Nanobody mutations at the surface of a PadR family protein

The surface this nanobody covers is part helix and part strand. The helices offer tyrosines and small or aliphatic side chains, while the strands mix arginines and acidic residues with a few hydrophobic ones. The target is a transcription regulator PadR N-terminal domain-containing protein from Actinomycetes.

Target sequence: MSERSMQEPTFLILTALAAAPQHGYGVISDVREISGGRVRLRAGTLYAALDRLQAEGLIATDREEIVEGRVRRYYRLTDEGGTRLAAEAERLRRHAEAAATRLRARLAGGAVFLQIPFRPSGARRLPGFSAGGAA

Starting binder sequence: QWQLVESGGGLVQAGGSLRLSCTASGFEVSSRRMAWYRQTAGNEREWVAFIDKKGRENYAKSVKGRFTISRDNAKNTVYLQMNSLKPEDTAVYYCATFERDGLDYKISHWGQGTPVTVSS

Predicted complex (target, then binder):
């Protein structure tokens, strides 16, 4: 019933709030940094997401501060939000590990010699030491 | 002209209760975000609670579980029920409404404040 996977921007927003409360502009900045520049939230988009996450109980208002007649709202991750973020992080970790394992197996099975410029392509019986490695 | 008038403040012993009221005129409380702030001498106003247009309640950590914000649209009034009061809750309490400004808010109107004193 509630098996809907978490959208990437939502995951990043919750991640930005995991260490400490932040205001909205701080969340935009942190999401951009965490995503290596790939996710750049506009203010309106973030506001809608924060409103929805608050309605879902995954975040809450931590505090409001008045600075020069303006009210700046800080958000925090709730316990439920933290639980949901941790579960999604583990799911993503397992998927990434499965992909990486399959990619290593693919390279070991067919293309290993093409990646090693010093060992000649004629060395067909032992890519050797790393083939016996743990990983 | 939009006005916010607080009432219900007073002197109460620690552990006691008070209910503050904020009656609006010139607009409907159901159409806007309404908030309570408080201020001690020499300090900035501190957020206490808000209720949004959808009726969702939010509380500062220092009051959560002890204070309840609510509203009565028929009376155009917002309430702050304060239970288990502590001397630290001594302040002038202000009702406020805000309008959005990007990810921040602009203060639209403040009430004149209602003083609350909690004695030990």
């Amino acid at each position: 019933m509630s098996e809907r996977s978490m959208q990437e921007p939502t995951f990043l927003i919750l991640t930005a709030l995991a260490a400490a409360p932040q205001h909205g502009y701080g969340v935009i900045s942190d999401v951009r940094e965490i995503s290596g520049g790939r996710v750049r939230l506009r203010a309106g988009t973030l506001y809608a997401a924060l409103d929805r996450l608050q309605a879902e109980g995954l975040i809450a208002t931590d505090r409001e501060e008045i600075v020069e007649g303006r009210v700046r709202r800080y958000y925090r991750l709730t316990d439920e939000g933290g639980t949901r973020l941790a579960a999604e992080a583990e799911r993503l970790r397992r998927h990434a590990e499965a992909a990486a394992t399959r990619l290593r197996a693919r390279l070991a099975g067919g293309a290993v010699f093409l990646q090693i410029p010093f060992r000649p392509s004629g060395a067909r019986r032992l890519p050797g030491f790393s083939a016996g490695g743990a990983a | 002209q939009w006005q916010l008038v607080e009432s219900g403040g007073g002197l109460v012993q620690a552990g006691g209760s008070l209910r503050l009221s904020c009656t609006a005129s010139g607009f409907e409380v159901s159409s806007r975000r309404m908030a309570w702030y408080r201020q001690t001498a020499g300090n900035e106003r501190e957020w206490v609670a808000f209720i949004d247009k959808k009726g969702r309640e939010n509380y500062a950590k220092s009051v959560k579980g002890r204070f309840t914000i609510s509203r009565d649209n028929a009376k155009n009034t917002v309430y702050l029920q304060m239970n288990s009061l502590k001397p630290e809750d001594t302040a002038v309490y202000y009702c406020a409404t805000f309008e959005r400004d990007g990810l921040d808010y602009k203060i639209s109107h403040w009430g004149q404040g209602t003083p609350v004193t909690v004695s030990s």

Every structure and binding outcome here is predicted by computation, and none is measured. Residues are numbered sequentially along each chain, not by an antibody scheme. Each design is made from, and compared with, the best so far, called the working design.

What is the call on threonine in place of the binder's Asn58: keep, cut, or indifferent?

Prediction: Cut; computed binding is far worse. In the starting design, this CDR2 asparagine hydrogen bonds to the target's Gln54 and Thr61. With threonine, the binder cannot be placed reliably on the target. The shorter, branched side chain may lack the reach this position needs.

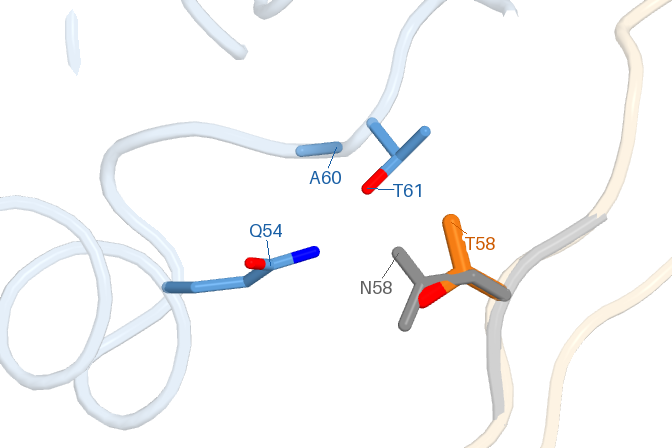
Threonine (orange) in place of Asn58 (gray), with the variant laid onto the earlier pose and target Gln54, Ala60 and Thr61 in blue. Each close-up shows one of several predicted models, with close polar atoms joined by dashes; the discussion ignores those that don't recur across predictions.

Is tryptophan in place of the binder's Arg33 tolerated without loss of affinity?

Prediction: No, predicted affinity falls sharply. Arg33, in CDR1, rests against the target's Arg73 despite their shared positive charge. Tryptophan removes that repulsion, yet no convincing complex forms. Its rigid rings may not fit where a flexible chain does.

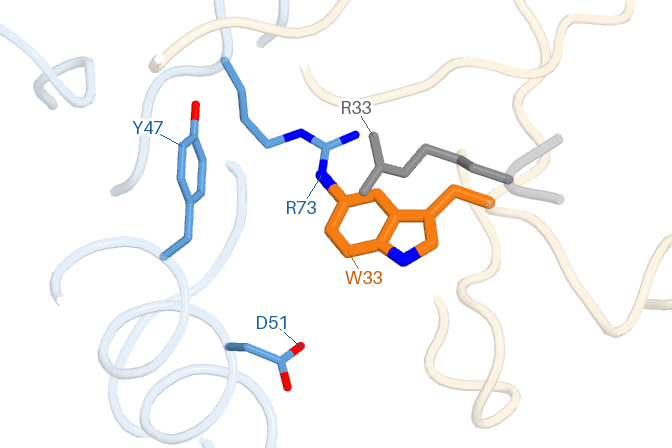
Tryptophan in place of Arg33, with target Tyr47, Asp51 and Arg73.

Does tyrosine in place of the binder's Arg56 disrupt association with the target?

Prediction: Yes, modelled association is badly disrupted. Arg56, in CDR2, forms a salt bridge with the target's Asp51 and hydrogen bonds to its backbone. Neutral tyrosine cannot pair with the charge, which may be why the variant finds no dependable binding position.

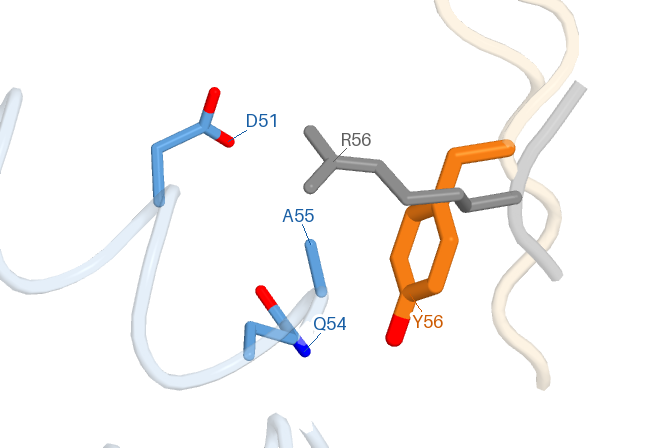
Tyrosine in place of Arg56, with target Asp51, Gln54 and Ala55.

How does a binder with methionine in place of Arg33, lysine in place of Arg100 and glycine in place of Asp101 fare compared with the working design?

Prediction: It fares worse. In the working design, Arg33 lies against the target's Arg73, while in CDR3 Arg100 rests on the target's Tyr47 and Asp101 pairs with its Arg70. The variant's placement is too uncertain to show new contacts, and no single mutation can take the blame.

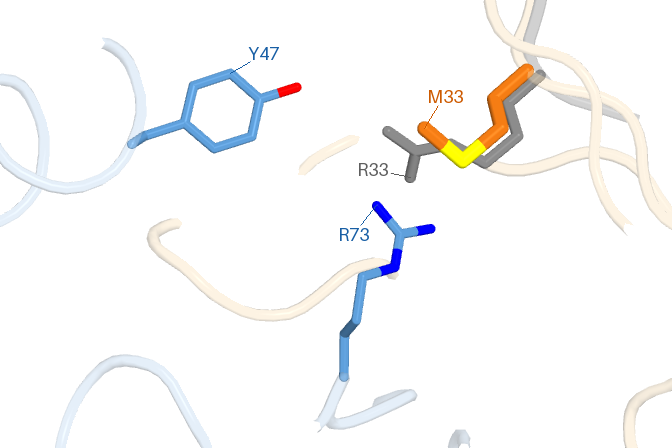
Methionine in place of Arg33, with target Tyr47 and Arg73.

Keep, cut, or indifferent: a binder with tyrosine in place of Phe50, tyrosine in place of Asn58 and glutamate in place of Asp104?

Prediction: Keep; computed binding improves greatly, and all three mutations enter the working design. In CDR2, Phe50 lies against the target's Thr61, Glu64 and Arg73, whereas Tyr50 hydrogen bonds to Glu64 and packs against Glu64, Ile66 and Val71. Tyr58 trades asparagine's hydrogen bonds for contact with that same Glu64. In CDR3, Glu104 retains aspartate's salt bridges to the target's Arg70 and Arg72 and also reaches its Tyr25.

The binder shifts, so that its framework Tyr37 leaves the target's Glu64 and Ile66, and its Trp47 moves from target Thr61 to Ile66. The binder's Asp52 ends up near the like charge of target Glu64. Credit for the gain belongs to the mutations as a group.

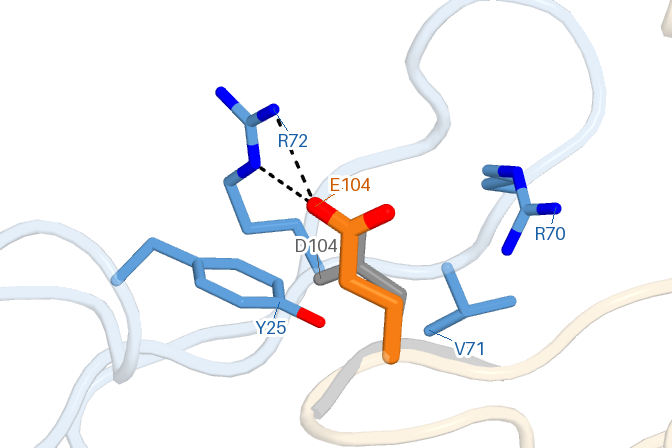
Glutamate in place of Asp104, with target Tyr25, Arg70, Val71 and Arg72.

Can the binder take serine in place of Tyr58 without losing affinity?

Prediction: No, affinity is expected to drop. The tyrosine ring lies against the target's Glu64, while serine only grazes its Gln54 and Thr61. The binder slips back toward its starting framework contacts, and its Arg33 and Tyr50 lose a salt bridge and a hydrogen bond, respectively, to target Glu64. The ring probably helps hold the newer pose.

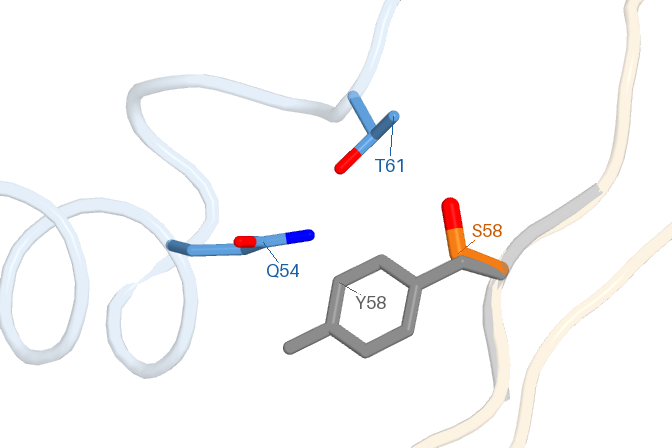
Serine in place of Tyr58, with the old binder laid onto the new pose, beside target Gln54 and Thr61.

Does tyrosine in place of the binder's Gly102 disrupt association?

Prediction: Yes, modelled association weakens. This CDR3 glycine only brushes the target's Tyr25 and Tyr47. Tyrosine adds packing against target Ala43 and Gly44, but the binder's Tyr105 loses a hydrogen bond to target Tyr47. Glycine's small size or backbone freedom may help the loop seat itself.

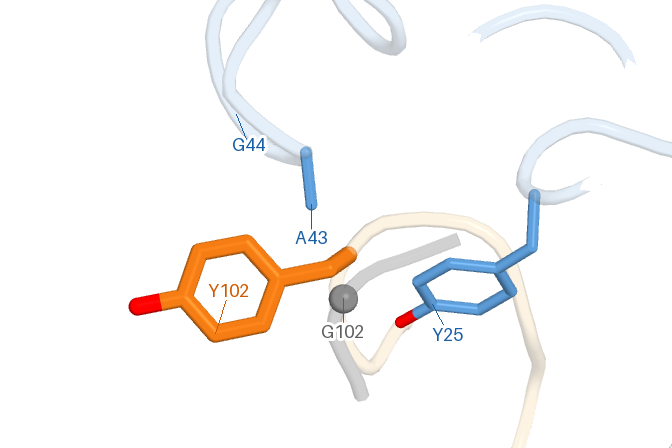
Tyrosine in place of Gly102, with target Tyr25, Ala43 and Gly44.

How does the binder fare with phenylalanine in place of Tyr50, threonine in place of Asp52 and asparagine in place of Tyr58?

Prediction: It fares far worse than the working design. Phe50 lacks the hydroxyl that bonds to the target's Glu64, and Asn58 gives up packing there for a faint contact with target Gln54 and Thr61. Thr52 removes a CDR2 charge near Glu64 but finds no lasting partner. The pose shifts, and the binder's Glu104 loses its salt bridge to target Arg70. This suggests that the tyrosines matter, although threonine's share cannot be separated.

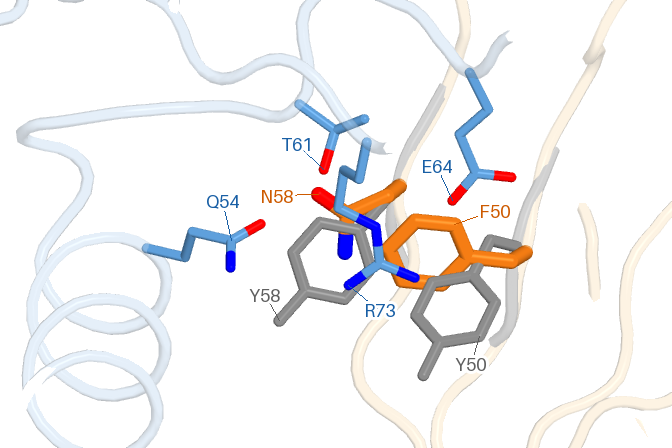
Phenylalanine in place of Tyr50 and asparagine in place of Tyr58, with the old binder laid onto the new pose, beside target Gln54, Thr61, Glu64 and Arg73.

What is the call on asparagine in place of the binder's Phe98: keep, cut, or indifferent?

Prediction: Cut; computed binding worsens. Phe98, in CDR3, covers the target's Val71, whereas asparagine only skims its Glu64 and Arg73. The binder moves, and its Tyr50 loses both the hydrogen bond to target Glu64 and contact with Ile66. A small polar group seems a poor substitute for a ring beside a hydrophobic valine.

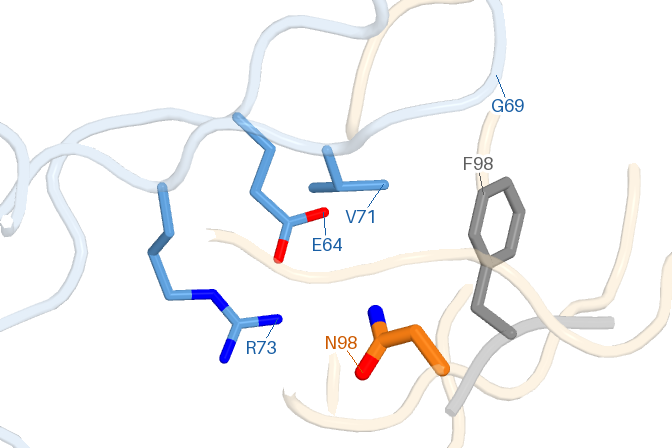
Asparagine in place of Phe98, with target Glu64, Gly69, Val71 and Arg73.

Is glutamate in place of the binder's Lys54 tolerated without loss of affinity?

Prediction: Yes, and predicted affinity even improves, so Glu54 joins the working design. This CDR2 lysine pairs with the target's Asp51 in the starting pose but has no consistent partner in the current one. Glutamate forms a salt bridge with the target's Arg73, the likely source of the gain.

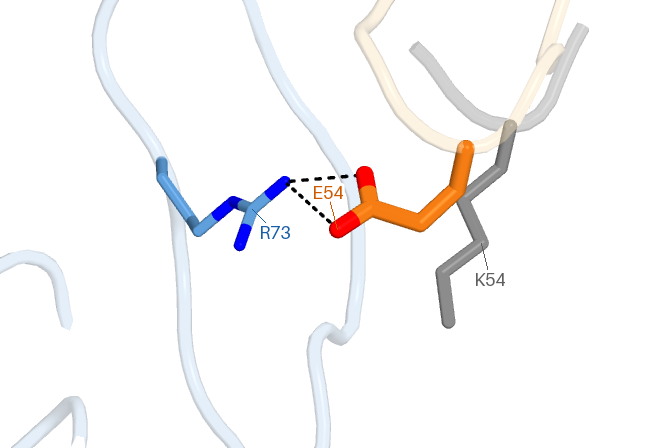
Glutamate in place of Lys54, with target Arg73.

Do tyrosine in place of Asp52, phenylalanine in place of Tyr105 and serine in place of Ile107, all in the binder, disrupt association?

Prediction: Yes, modelled association is severely disrupted. Tyr52 leaves the vicinity of the target's Glu64 and hydrogen bonds to its Asp51 and Gln54. In CDR3, Phe105 keeps the backbone hydrogen bond with target Val71 but can only pack against target Tyr47, having no hydroxyl to bond with it. Ser107, like the isoleucine, hardly meets target Gly69. The pose shifts, taking the binder's Tyr50 off target Ile66 and Val71. These losses may outweigh the new bonds, but no one mutation is isolated as the cause.

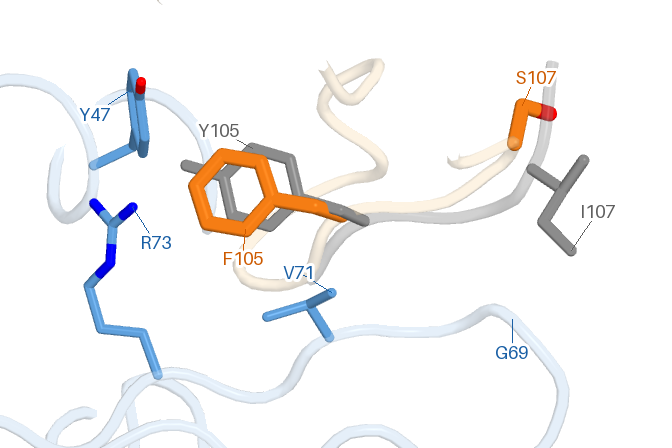
Phenylalanine in place of Tyr105 and serine in place of Ile107, with target Tyr47, Gly69, Val71 and Arg73.

How does alanine in place of the binder's Lys106 fare compared with the working design?

Prediction: It fares about equally, and the working design retains lysine. Either residue at this CDR3 position makes only glancing contact with the target's Gly69 and Arg70, so the long charged side chain appears to contribute little.

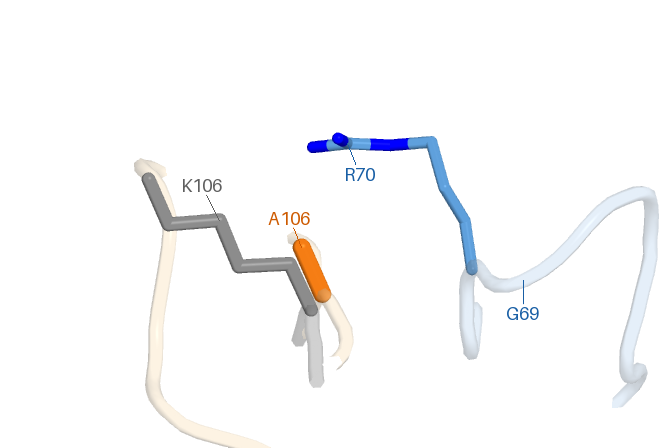
Alanine in place of Lys106, with target Gly69 and Arg70.

Keep, cut, or indifferent: tyrosine in place of the binder's Glu104?

Prediction: Cut; computed binding is much worse. Tyrosine lies against the target's Tyr25, Arg70 and Arg72, but glutamate's salt bridges to those arginines are gone. Packing apparently cannot replace a negative charge at this basic patch.

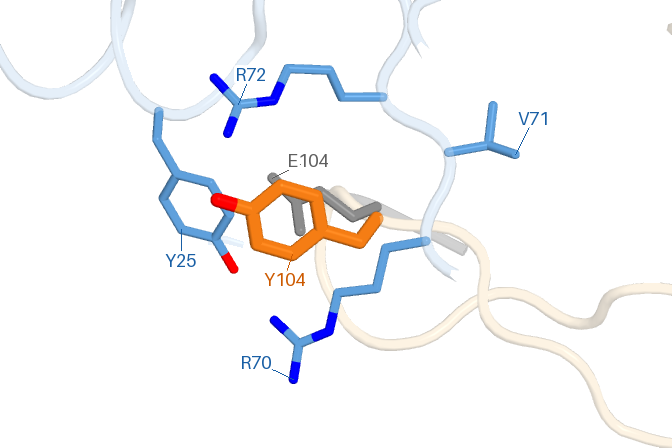
Tyrosine in place of Glu104, with target Tyr25, Arg70, Val71 and Arg72.

Can the binder take asparagine in place of Asp52 without losing affinity?

Prediction: Yes, affinity is even expected to rise, and Asn52 is carried forward. Aspartate holds a negative charge near the target's Glu64, whereas the similarly sized, neutral asparagine hydrogen bonds to that glutamate and packs against it. Turning repulsion into attraction probably explains the gain. Threonine and tyrosine also remove the charge, but neither makes this bond, and both come with other mutations.

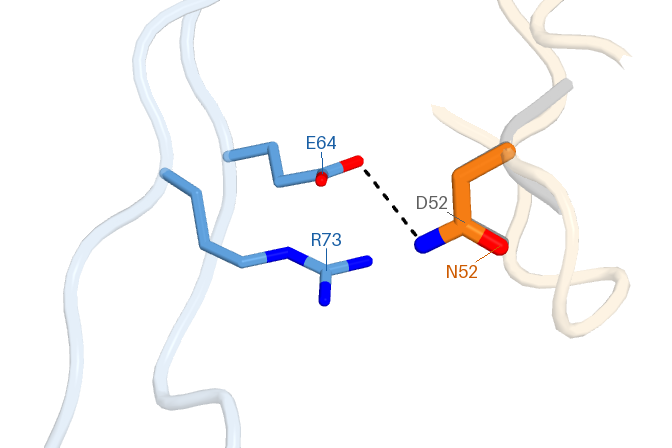
Asparagine in place of Asp52, with target Glu64 and Arg73.

Does tyrosine in place of the binder's Arg100 disrupt association with the target?

Prediction: Yes, modelled association suffers greatly. Arginine rests on the target's Tyr47, which the new ring scarcely reaches. Elsewhere in CDR3, Asp101 stops packing against target Arg70, Lys106 approaches that like charge, and Leu103 loses contact with target Gly24 and its backbone hydrogen bond to target Tyr25. Arg100 may therefore help position the whole loop.

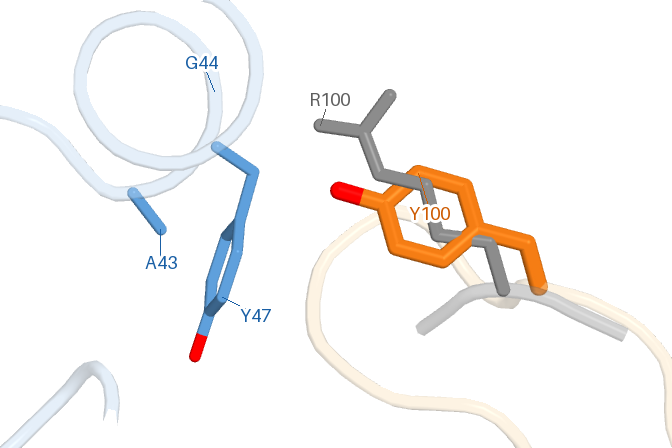
Tyrosine in place of Arg100, with target Ala43, Gly44 and Tyr47.

Briefly, how does proline in place of the binder's Leu103 fare compared with the working design?

Prediction: It fares far worse. Leucine nestles among the target's helical Gly24, Tyr25, Ile28, Ala43, Leu46 and Tyr47, and its backbone hydrogen bonds to Tyr25. Proline reaches only Gly24 and Tyr25 and loses that bond. Its short ring, which also constrains the backbone, probably leaves this hydrophobic pocket underfilled.

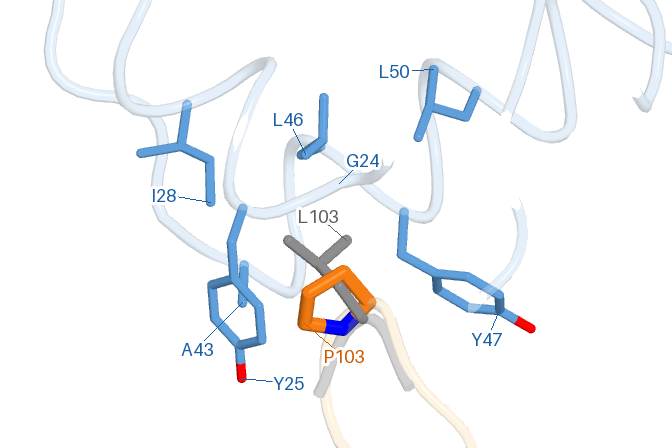
Proline in place of Leu103, with target Gly24, Tyr25, Ile28, Ala43, Leu46, Tyr47 and Leu50.

The best design overall carries Tyr50, Asn52, Glu54, Tyr58 and Glu104. It has a confidently modelled interface and is predicted to bind far better than the starting design.

Final binder sequence: QWQLVESGGGLVQAGGSLRLSCTASGFEVSSRRMAWYRQTAGNEREWVAYINKEGREYYAKSVKGRFTISRDNAKNTVYLQMNSLKPEDTAVYYCATFERDGLEYKISHWGQGTPVTVSS

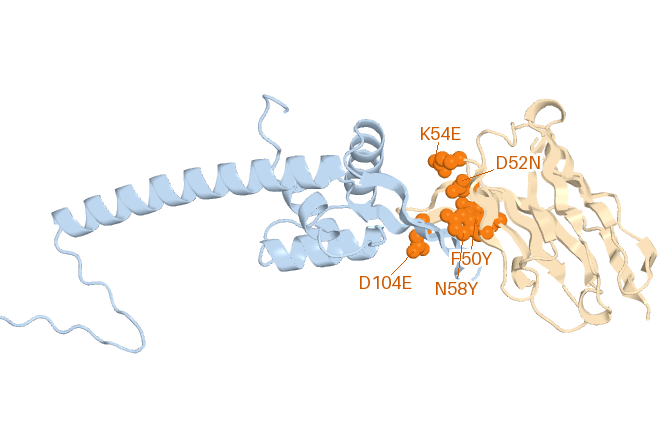
The whole final complex, with the target pale blue, the binder pale orange and the side chains that differ from the start as orange spheres.

On the strands, the predictions favor surrounding the target's Glu64 with complementary binder residues: tyrosines at 50 and 58, a neutral hydrogen bond donor at 52 and arginine at 33. The target's Ile66 and Val71 suit the rings of the binder's Trp47, Tyr50 and Phe98. Its arginines suit acids, with binder Glu54 facing Arg73, Asp101 facing Arg70, and Glu104 spanning Arg70 and Arg72.

On the helices, the predictions favor the binder's Leu103 in the hydrophobic pocket, with Arg100 and Tyr105 engaging the target's Tyr47. Binder position 106 accepts either lysine or alanine. The choices to avoid in the binder, on these predictions, are tryptophan at 33, an acid at 52, a short side chain at 58, a small polar one at 98, proline at 103, and tyrosine at 100, 102, 104 or, at least in the starting pose, 56.